Scientist: The surface this nanobody covers combines helices, strands and loops on a DUF190 domain-containing protein from Gammaproteobacteria.

The target sequence is: MNHEAVLMVRIYLAESQHLLKPLLKLLLVDLKVRGVTVLRGIEGYGPSGQHRGSSLLDLSLDLPLVVEFFDRPERVEAAIARIRDFVPPDHIVSWPATIASEDPAC

The starting binder, numbered sequentially rather than by an antibody scheme, is: EVQLVESGGRLVRTGGSLRLSCAASGSLSGVSRIGWFRQAPGKEREVVALINAATGSPWHADFVKGRFTISRDNAKNTVYLQMNSLKPEDTAVYYCAAIMKGPPYSYWGQGTQVTVSS

Modelled complex:
Amino acid sequence: MNHEAVLMVRIYLAESQHLLKPLLKLLLVDLKVRGVTVLRGIEGYGPSGQHRGSSLLDLSLDLPLVVEFFDRPERVEAAIARIRDFVPPDHIVSWPATIASEDPAC
Amino acid sequence: EVQLVESGGRLVRTGGSLRLSCAASGSLSGVSRIGWFRQAPGKEREVVALINAATGSPWHADFVKGRFTISRDNAKNTVYLQMNSLKPEDTAVYYCAAIMKGPPYSYWGQGTQVTVSS
């Protein structure tokens, strides 16, 4: 069984930050990483854990965005170094994964 | 809460220069990046330049490299955008913004109009 080791990356943004476009340009045009998916969240909660009244929710329609990609570990490390130039680094999460490689032996 | 107040926007000719200022105040410890965005009529807001709040390291979007320079006066909590070689496509409302480490994820100033005539 052929499995290729990769690093998965998720970058957590809010729509109000307006960082999606430059991030996608970096990943797709400049670095040409293997694959990029943008997910739009329906809800997100910050680390504060504070319960907020309904009136504050009336002021915040700041929908979460998650940009997900993967590639070989060395390419991911280079990508993260560039992403950190404009994205807060504690919003960049990565983990090891494996992908099925080109093994026609089904 | 972070308060941001921009100033310096005006009408200038193509090829001209302009310096924008942003005074930041309030609870600044939660700020990750601070800098400038712009929005032309009918277009989406786009990042122009940011400064890392912890290190002071600048970052510039590719479309302004060589023409715009972001800087910060640490003593005054003021962020500047020096804009050189201005083009008509630079016409926009320029916003100072703080990119936060947590919710709320951003704070914005009121915007300052920059108009570049041919």
């Amino acid at each position: 069984m052929n499995h290729e080791a990769v690093l998965m990356v998720r970058i957590y943004l809010a729509e109000s930050q307006h960082l999606l476009k430059p991030l996608l340009k970096l990943l797709l045009v400049d670095l040409k990483v293997r694959g990029v998916t943008v997910l739009r969240g329906i809800e997100g909660y910050g680390p504060s854990g504070q319960h907020r009244g309904s009136s504050l929710l009336d002021l915040s329609l700041d929908l979460p965005l998650v940009v997900e990609f993967f590639d070989r570990p060395e390419r991911v490390e280079a990508a993260i170094a560039r992403i950190r130039d404009f994205v807060p680094p504690d919003h960049i999460v990565s983990w090891p994964a494996t992908i099925a490689s080109e093994d026609p032996a089904c | 809460e972070v308060q941001l107040v921009e100033s310096g926007g005006r009408l200038v000719r193509t090829g001209g220069s302009l310096r924008l200022s942003c005074a930041a105040s309030g609870s600044l410890s939660g700020v990750s990046r601070i800098g400038w965005f712009r929005q032309a009529p009918g277009k989406e807001r786009e990042v122009v330049a940011l400064i890392n709040a912890a290190t002071g390291s600048p970052w510039h979007a590719d479309f302004v490299k060589g023409r715009f320079t972001i800087s910060r006066d640490n003593a005054k909590n003021t962020v500047y955008l020096q804009m050189n070689s201005l083009k008509p496509e630079d016409t926009a409302v320029y916003y100072c913004a703080a990119i936060m480490k947590g919710p709320p994820y951003s704070y914005w100033g009121q915007g300052t109009q920059v108009t570049v005539s041919s």

How do they meet?

Colleague: The structures are computed, so every effect on binding is a prediction, not a measurement. The binder's framework residues F37, R45, V47 and W108 cover the target's H18, L19 and P22, while binder D62 forms a salt bridge with target K25. CDR1 and CDR2 meet the target between R84 and P88, and CDR3 reaches S16, Q17 and H91.

Scientist: Every change is in the binder, and the starting design is our incumbent, the best so far. What does K101Y do in CDR3, where the lysine's backbone hydrogen-bonds to target H91?

Colleague: It is predicted to be harmless, without displacing the incumbent. Tyrosine keeps the bond, plausibly because backbone bonding needs no particular side chain. It also touches target P88 and D90, to no evident benefit.

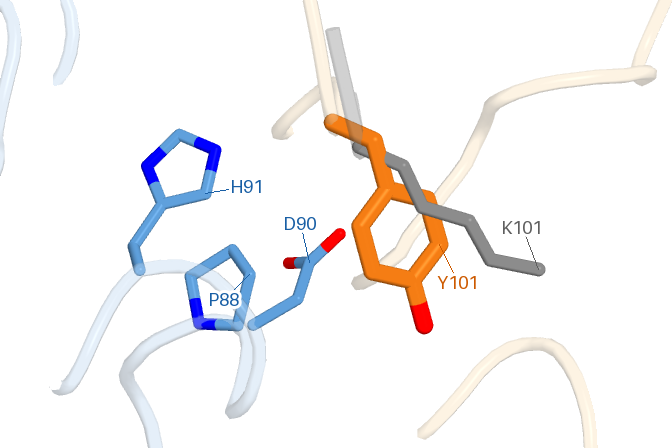
K101Y beside target P88, D90 and H91, with the old side chain gray, the new one orange and target residues blue. These views use one predicted model apiece and draw its polar contacts as dashes; the description keeps to bonds found in a majority of the models.

Scientist: And S32I/Y105G? S32 in CDR1 rests on target P88. Y105 in CDR3 lies against target A14, Q17 and H91, with a backbone hydrogen bond to Q17.

Colleague: The pair is predicted to impair binding. No reliable pose emerges. Isoleucine may crowd P88, or glycine may loosen the loop, but their effects cannot be separated.

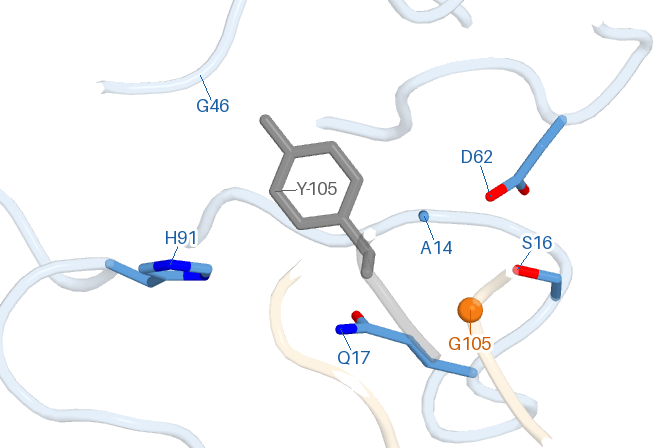
Y105G near target A14, Q17 and H91.

Scientist: In L50W/M100H, the CDR2 leucine contacts target F86, while the CDR3 methionine only grazes Q17 and P88. What happens?

Colleague: The modelled interface deteriorates sharply, leaving the binder's placement uncertain. Leucine suits a hydrophobic ring like F86, and tryptophan may be too bulky there, though histidine could contribute.

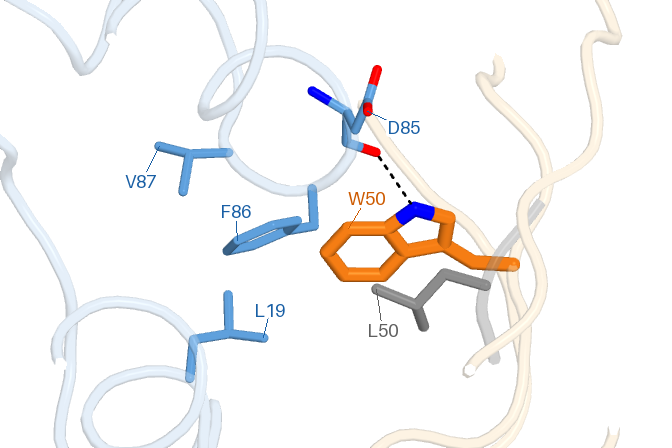
L50W near target L19, D85 and F86.

Scientist: What about Y105F/S106G? Y105 meets target A14, Q17 and H91, and its CDR3 neighbor S106 hydrogen-bonds to target S16.

Colleague: This is predicted to destabilize the complex greatly. There is no dependable structure to inspect, but both changes remove hydroxyl groups, so lost polar contacts are one possibility.

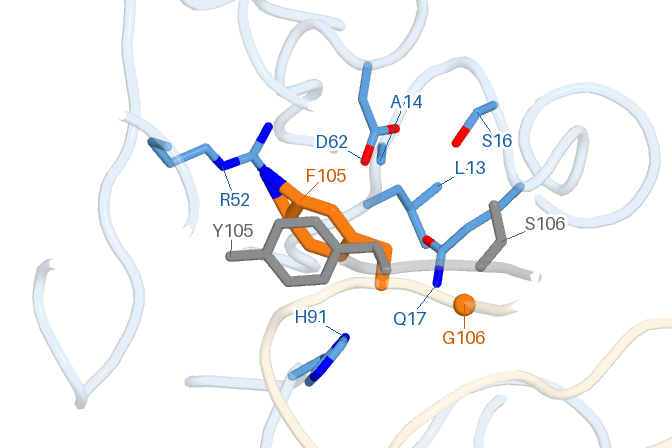
Y105F/S106G with target A14, S16, Q17 and H91.

Scientist: I99S/K101E alters the CDR3 isoleucine against target Q17 and P88, and the lysine bonded to H91. How does it fare?

Colleague: It is predicted to be harmful. The new contacts are unresolved. Serine offers less nonpolar surface, and glutamate might be repelled by target D90.

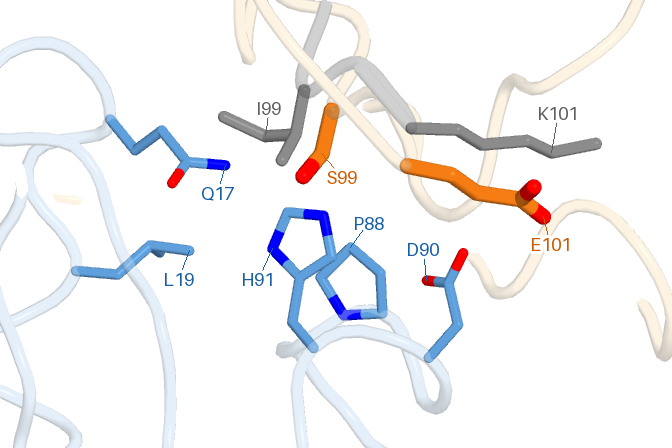
I99S/K101E with target Q17, P88, D90 and H91.

Scientist: How about W59R/I99Q? W59 in CDR2 covers target D85 and F86, and I99 lies on Q17 and P88.

Colleague: Together they are predicted to impair binding. The binder has no clear placement, perhaps because polar side chains replace hydrophobic ones facing F86 and P88.

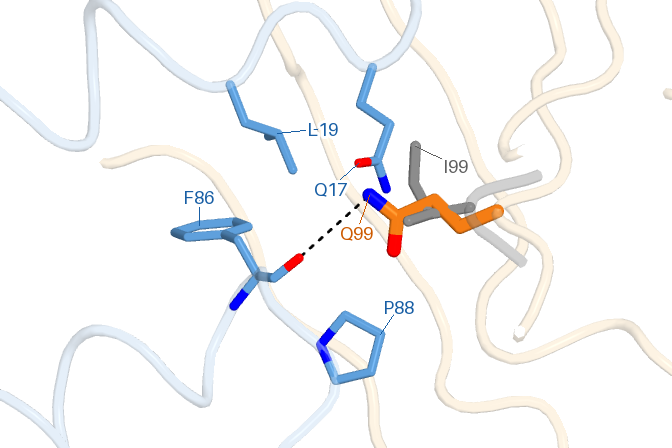
I99Q near target Q17, L19, F86 and P88.

Scientist: Consider R33G/S106R. R33 in CDR1 hydrogen-bonds to the backbone of target R84, and S106 to target S16.

Colleague: That design is predicted to be very harmful, and its geometry is uncertain. Glycine cannot reproduce a side-chain bond, and arginine may not fit where serine sits. Either could account for it.

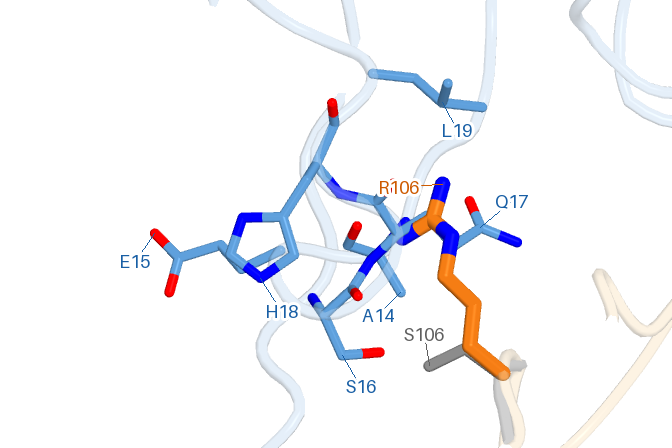
S106R, laid onto the earlier design's pose, near target S16, Q17 and H18.

Scientist: What of G102S/Y105P? G102 in CDR3 has no consistent partner, whereas Y105 touches target A14, Q17 and H91.

Colleague: The modelled interface fares about the same, so the incumbent stays. S102 finds no steady contact, while proline retains A14, Q17 and the backbone bond to Q17. Binder I99 trades target Q17 for L19, and S106 loses a bond to S16. The tyrosine ring appears dispensable in this pairing.

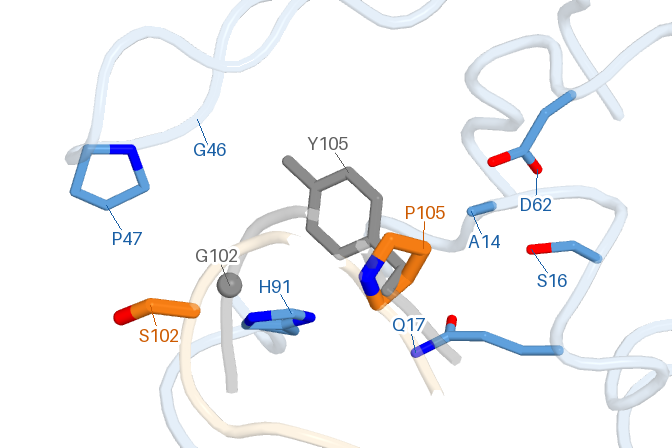
G102S/Y105P with target A14, Q17, P47 and H91.

Scientist: And G102F/P104Y, at CDR3 positions that both lack a consistent target contact?

Colleague: This is predicted to stabilize the complex and becomes the incumbent. The pose shifts. F102 rests on target P47 and bonds through its backbone to H91, while Y104 reaches target L13, A14, G44 and P64. Binder R33 gains contact with P88, and R45 and M100 gain backbone bonds to target H18 and H91, respectively, although I99 and Y105 give up some packing. Covering additional surface probably helps, but neither change earns the credit alone.

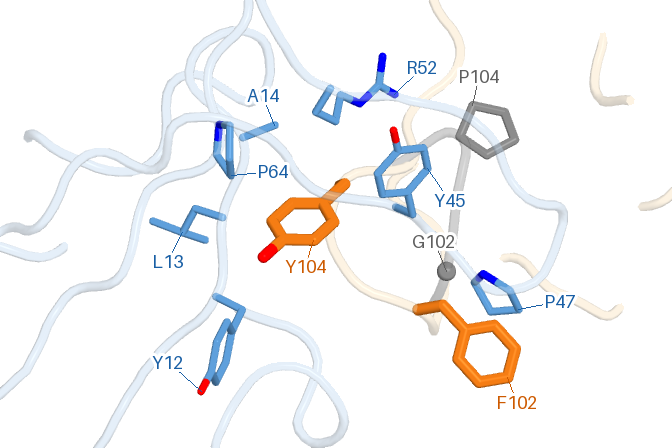
G102F/P104Y, with the old binder laid onto the new pose, near target L13, A14, P47 and P64.

Scientist: From that incumbent, what does R33K/K101L do? R33 now touches target P88 as well as bonding to R84, and K101 still bonds to H91.

Colleague: It is predicted to impair binding severely, with no trustworthy pose. Lysine keeps the charge but may lack arginine's reach and bonding geometry. The leucine could equally be responsible.

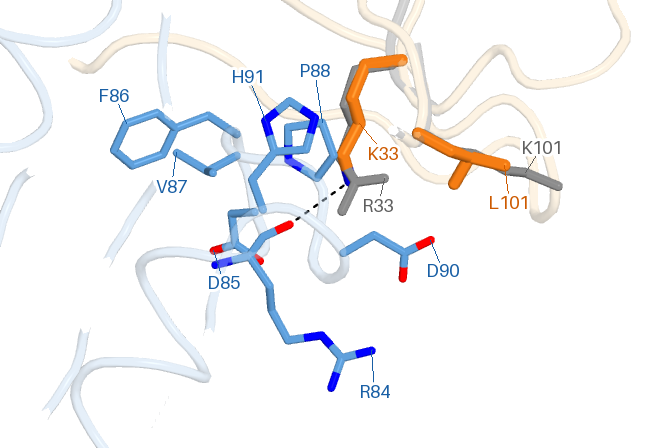
R33K/K101L with target R84, P88, D90 and H91.

Scientist: Take L50W/S106T. L50 sits against target F86, and S106 now hydrogen-bonds to target Q17.

Colleague: A large destabilization of the complex is predicted. The contacts cannot be assigned. L50W again comes under suspicion, though threonine's extra methyl group might also crowd its surroundings.

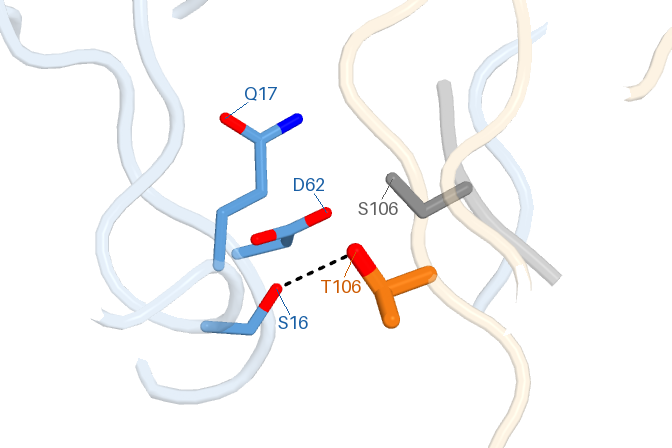
S106T near target S16, Q17 and D62.

Scientist: What follows from R33Y/F102P? R33 engages target R84 and P88, while F102 touches P47 and makes a backbone bond to H91.

Colleague: The changes are predicted to be strongly harmful. No convincing arrangement appears. Tyrosine may miss arginine's bond, while proline constrains the backbone and has no amide hydrogen to donate.

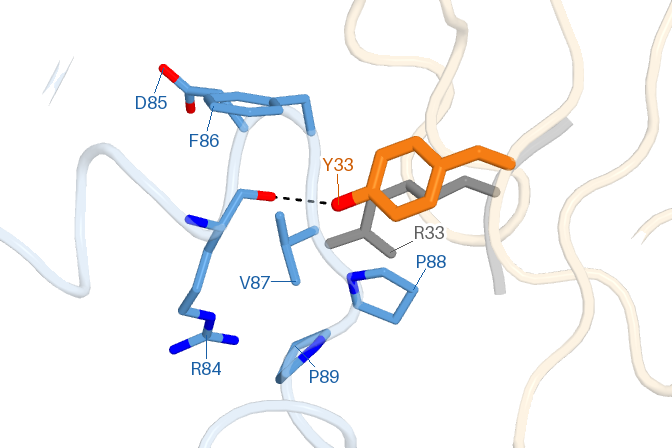
R33Y near target R84, F86 and P88.

Scientist: And S32T/L50T, where serine meets target P88 and leucine meets F86?

Colleague: Here the modelled interface deteriorates greatly. T32 still touches P88, but T50 only brushes target D85 and F86. Binder R33 leaves P88 and gains D85 and F86, while W59 gains target P22. These contacts may not compensate for losing leucine's hydrophobic packing, although that change is not isolated.

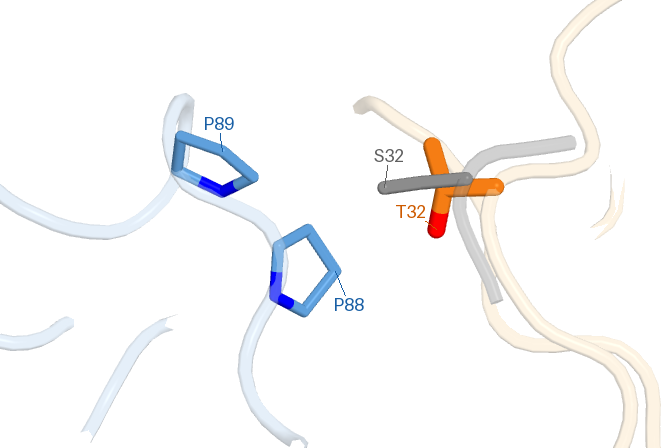
S32T beside target P88 and P89.

Scientist: How does F102S/Y105G fare? F102 contacts target P47 and H91. In this incumbent, Y105 lies on target G46 and hydrogen-bonds to S48.

Colleague: It is predicted to improve binding, and both changes carry forward. S102 keeps the P47 contact and the backbone bond to H91, and G105 bonds through its backbone to target Q17. Binder Y104 gains target Y45, while P103 loses its packing on Y12 and S106 its bond to Q17. Smaller residues may let the loop settle around Y104.

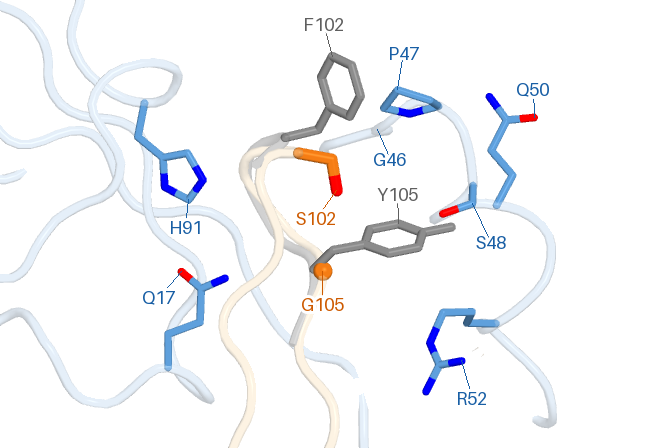
F102S/Y105G with target Q17, P47, S48 and H91.

Scientist: What about M100I/K101L? Both existing residues make backbone hydrogen bonds to target H91.

Colleague: The pair is predicted to destabilize the complex substantially. I100 keeps its bond, but L101 loses its own and lies against target D90, while P103 regains target Y12. The lost bond and a nonpolar group beside an acid are plausible costs, though isoleucine's branching may matter too.

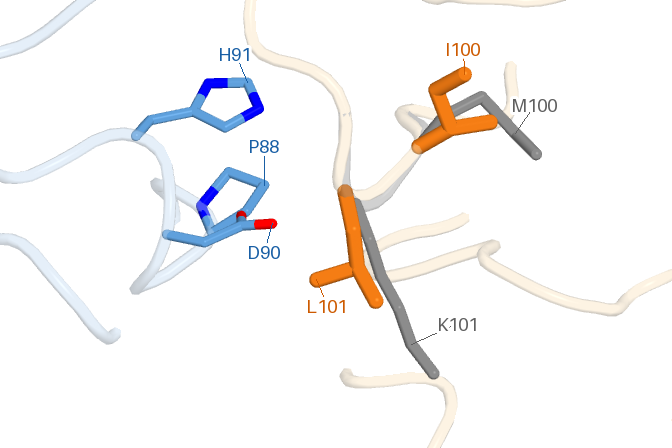
M100I/K101L beside target P88, D90 and H91.

Scientist: Consider I99M/P103N. I99 currently contacts target Q17 and P88, while P103 in CDR3 just skims Y12 and H91.

Colleague: Binding is predicted to be greatly impaired. M99 touches target Q17 and L19 but leaves P88, N103 makes only glancing contacts, and binder M100 loses its bond to H91. Either change might disturb the loop's alignment.

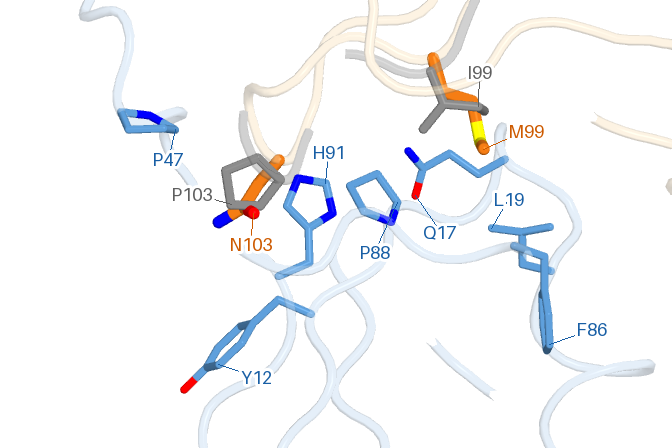
I99M/P103N with target Y12, Q17, L19, P88 and H91.

Scientist: And P103L, replacing that same proline at the edge of target Y12 and H91?

Colleague: The modelled interface improves, making this the incumbent. Leucine lies against both rings, probably because its hydrophobic side chain reaches farther than proline's. Here the gain belongs to a single change.

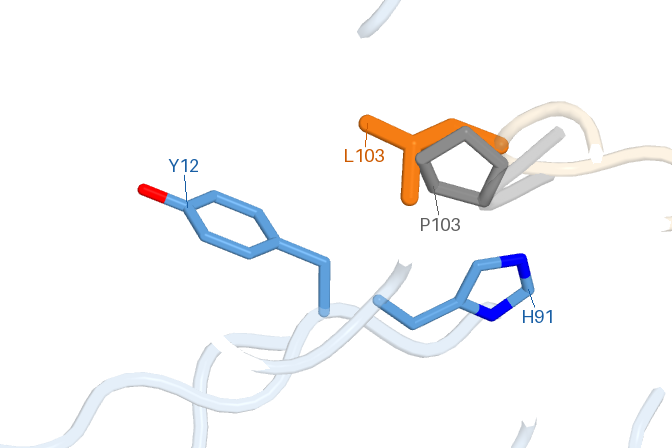
P103L beside target Y12 and H91.

Scientist: Which design is best overall?

Colleague: The one carrying G102S/P103L/P104Y/Y105G, which is predicted to improve binding greatly over the start and has a confidently modelled interface.

Its sequence is: EVQLVESGGRLVRTGGSLRLSCAASGSLSGVSRIGWFRQAPGKEREVVALINAATGSPWHADFVKGRFTISRDNAKNTVYLQMNSLKPEDTAVYYCAAIMKSLYGSYWGQGTQVTVSS

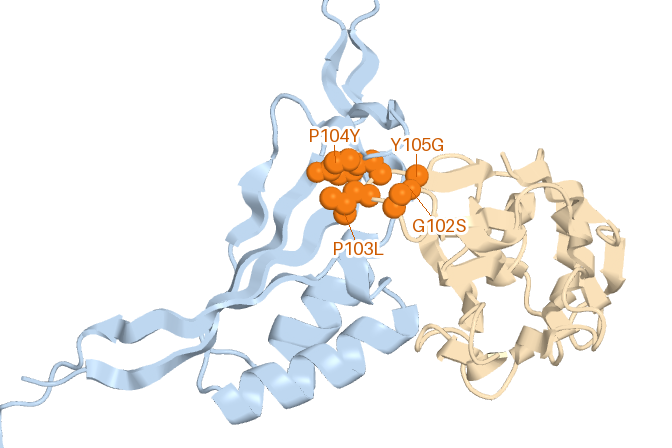
The whole final complex, with the target pale blue, the binder pale orange and side chains that differ from the start as orange spheres.

Scientist: What does this target want from a binder?

Colleague: The predictions favor a CDR3 with bulk in particular places: a hydrophobic residue at 103 against target Y12 and H91, and an aromatic at 104 against L13, G44, Y45, R52 and P64. Small residues flank them, with S102 bonding to target Q50, glycine at 105, and S106 bonding to target R52. The binder's backbone from 100 to 102 holds target H91.

They also favor keeping hydrophobic L50 and W59 on target F86, I99 on L19 and P88, small S32 beside P88, and R33 reaching the backbone of R84. The framework contacts around target H18 and K25 persist, but no change tests them.

The predictions discourage shrinking or greatly enlarging binder L50, making 59 or 99 polar, placing leucine or glutamate at 101, and replacing S32, R33 or S106. Those warnings all come from paired changes, so each is less certain than the preference for leucine over proline at 103.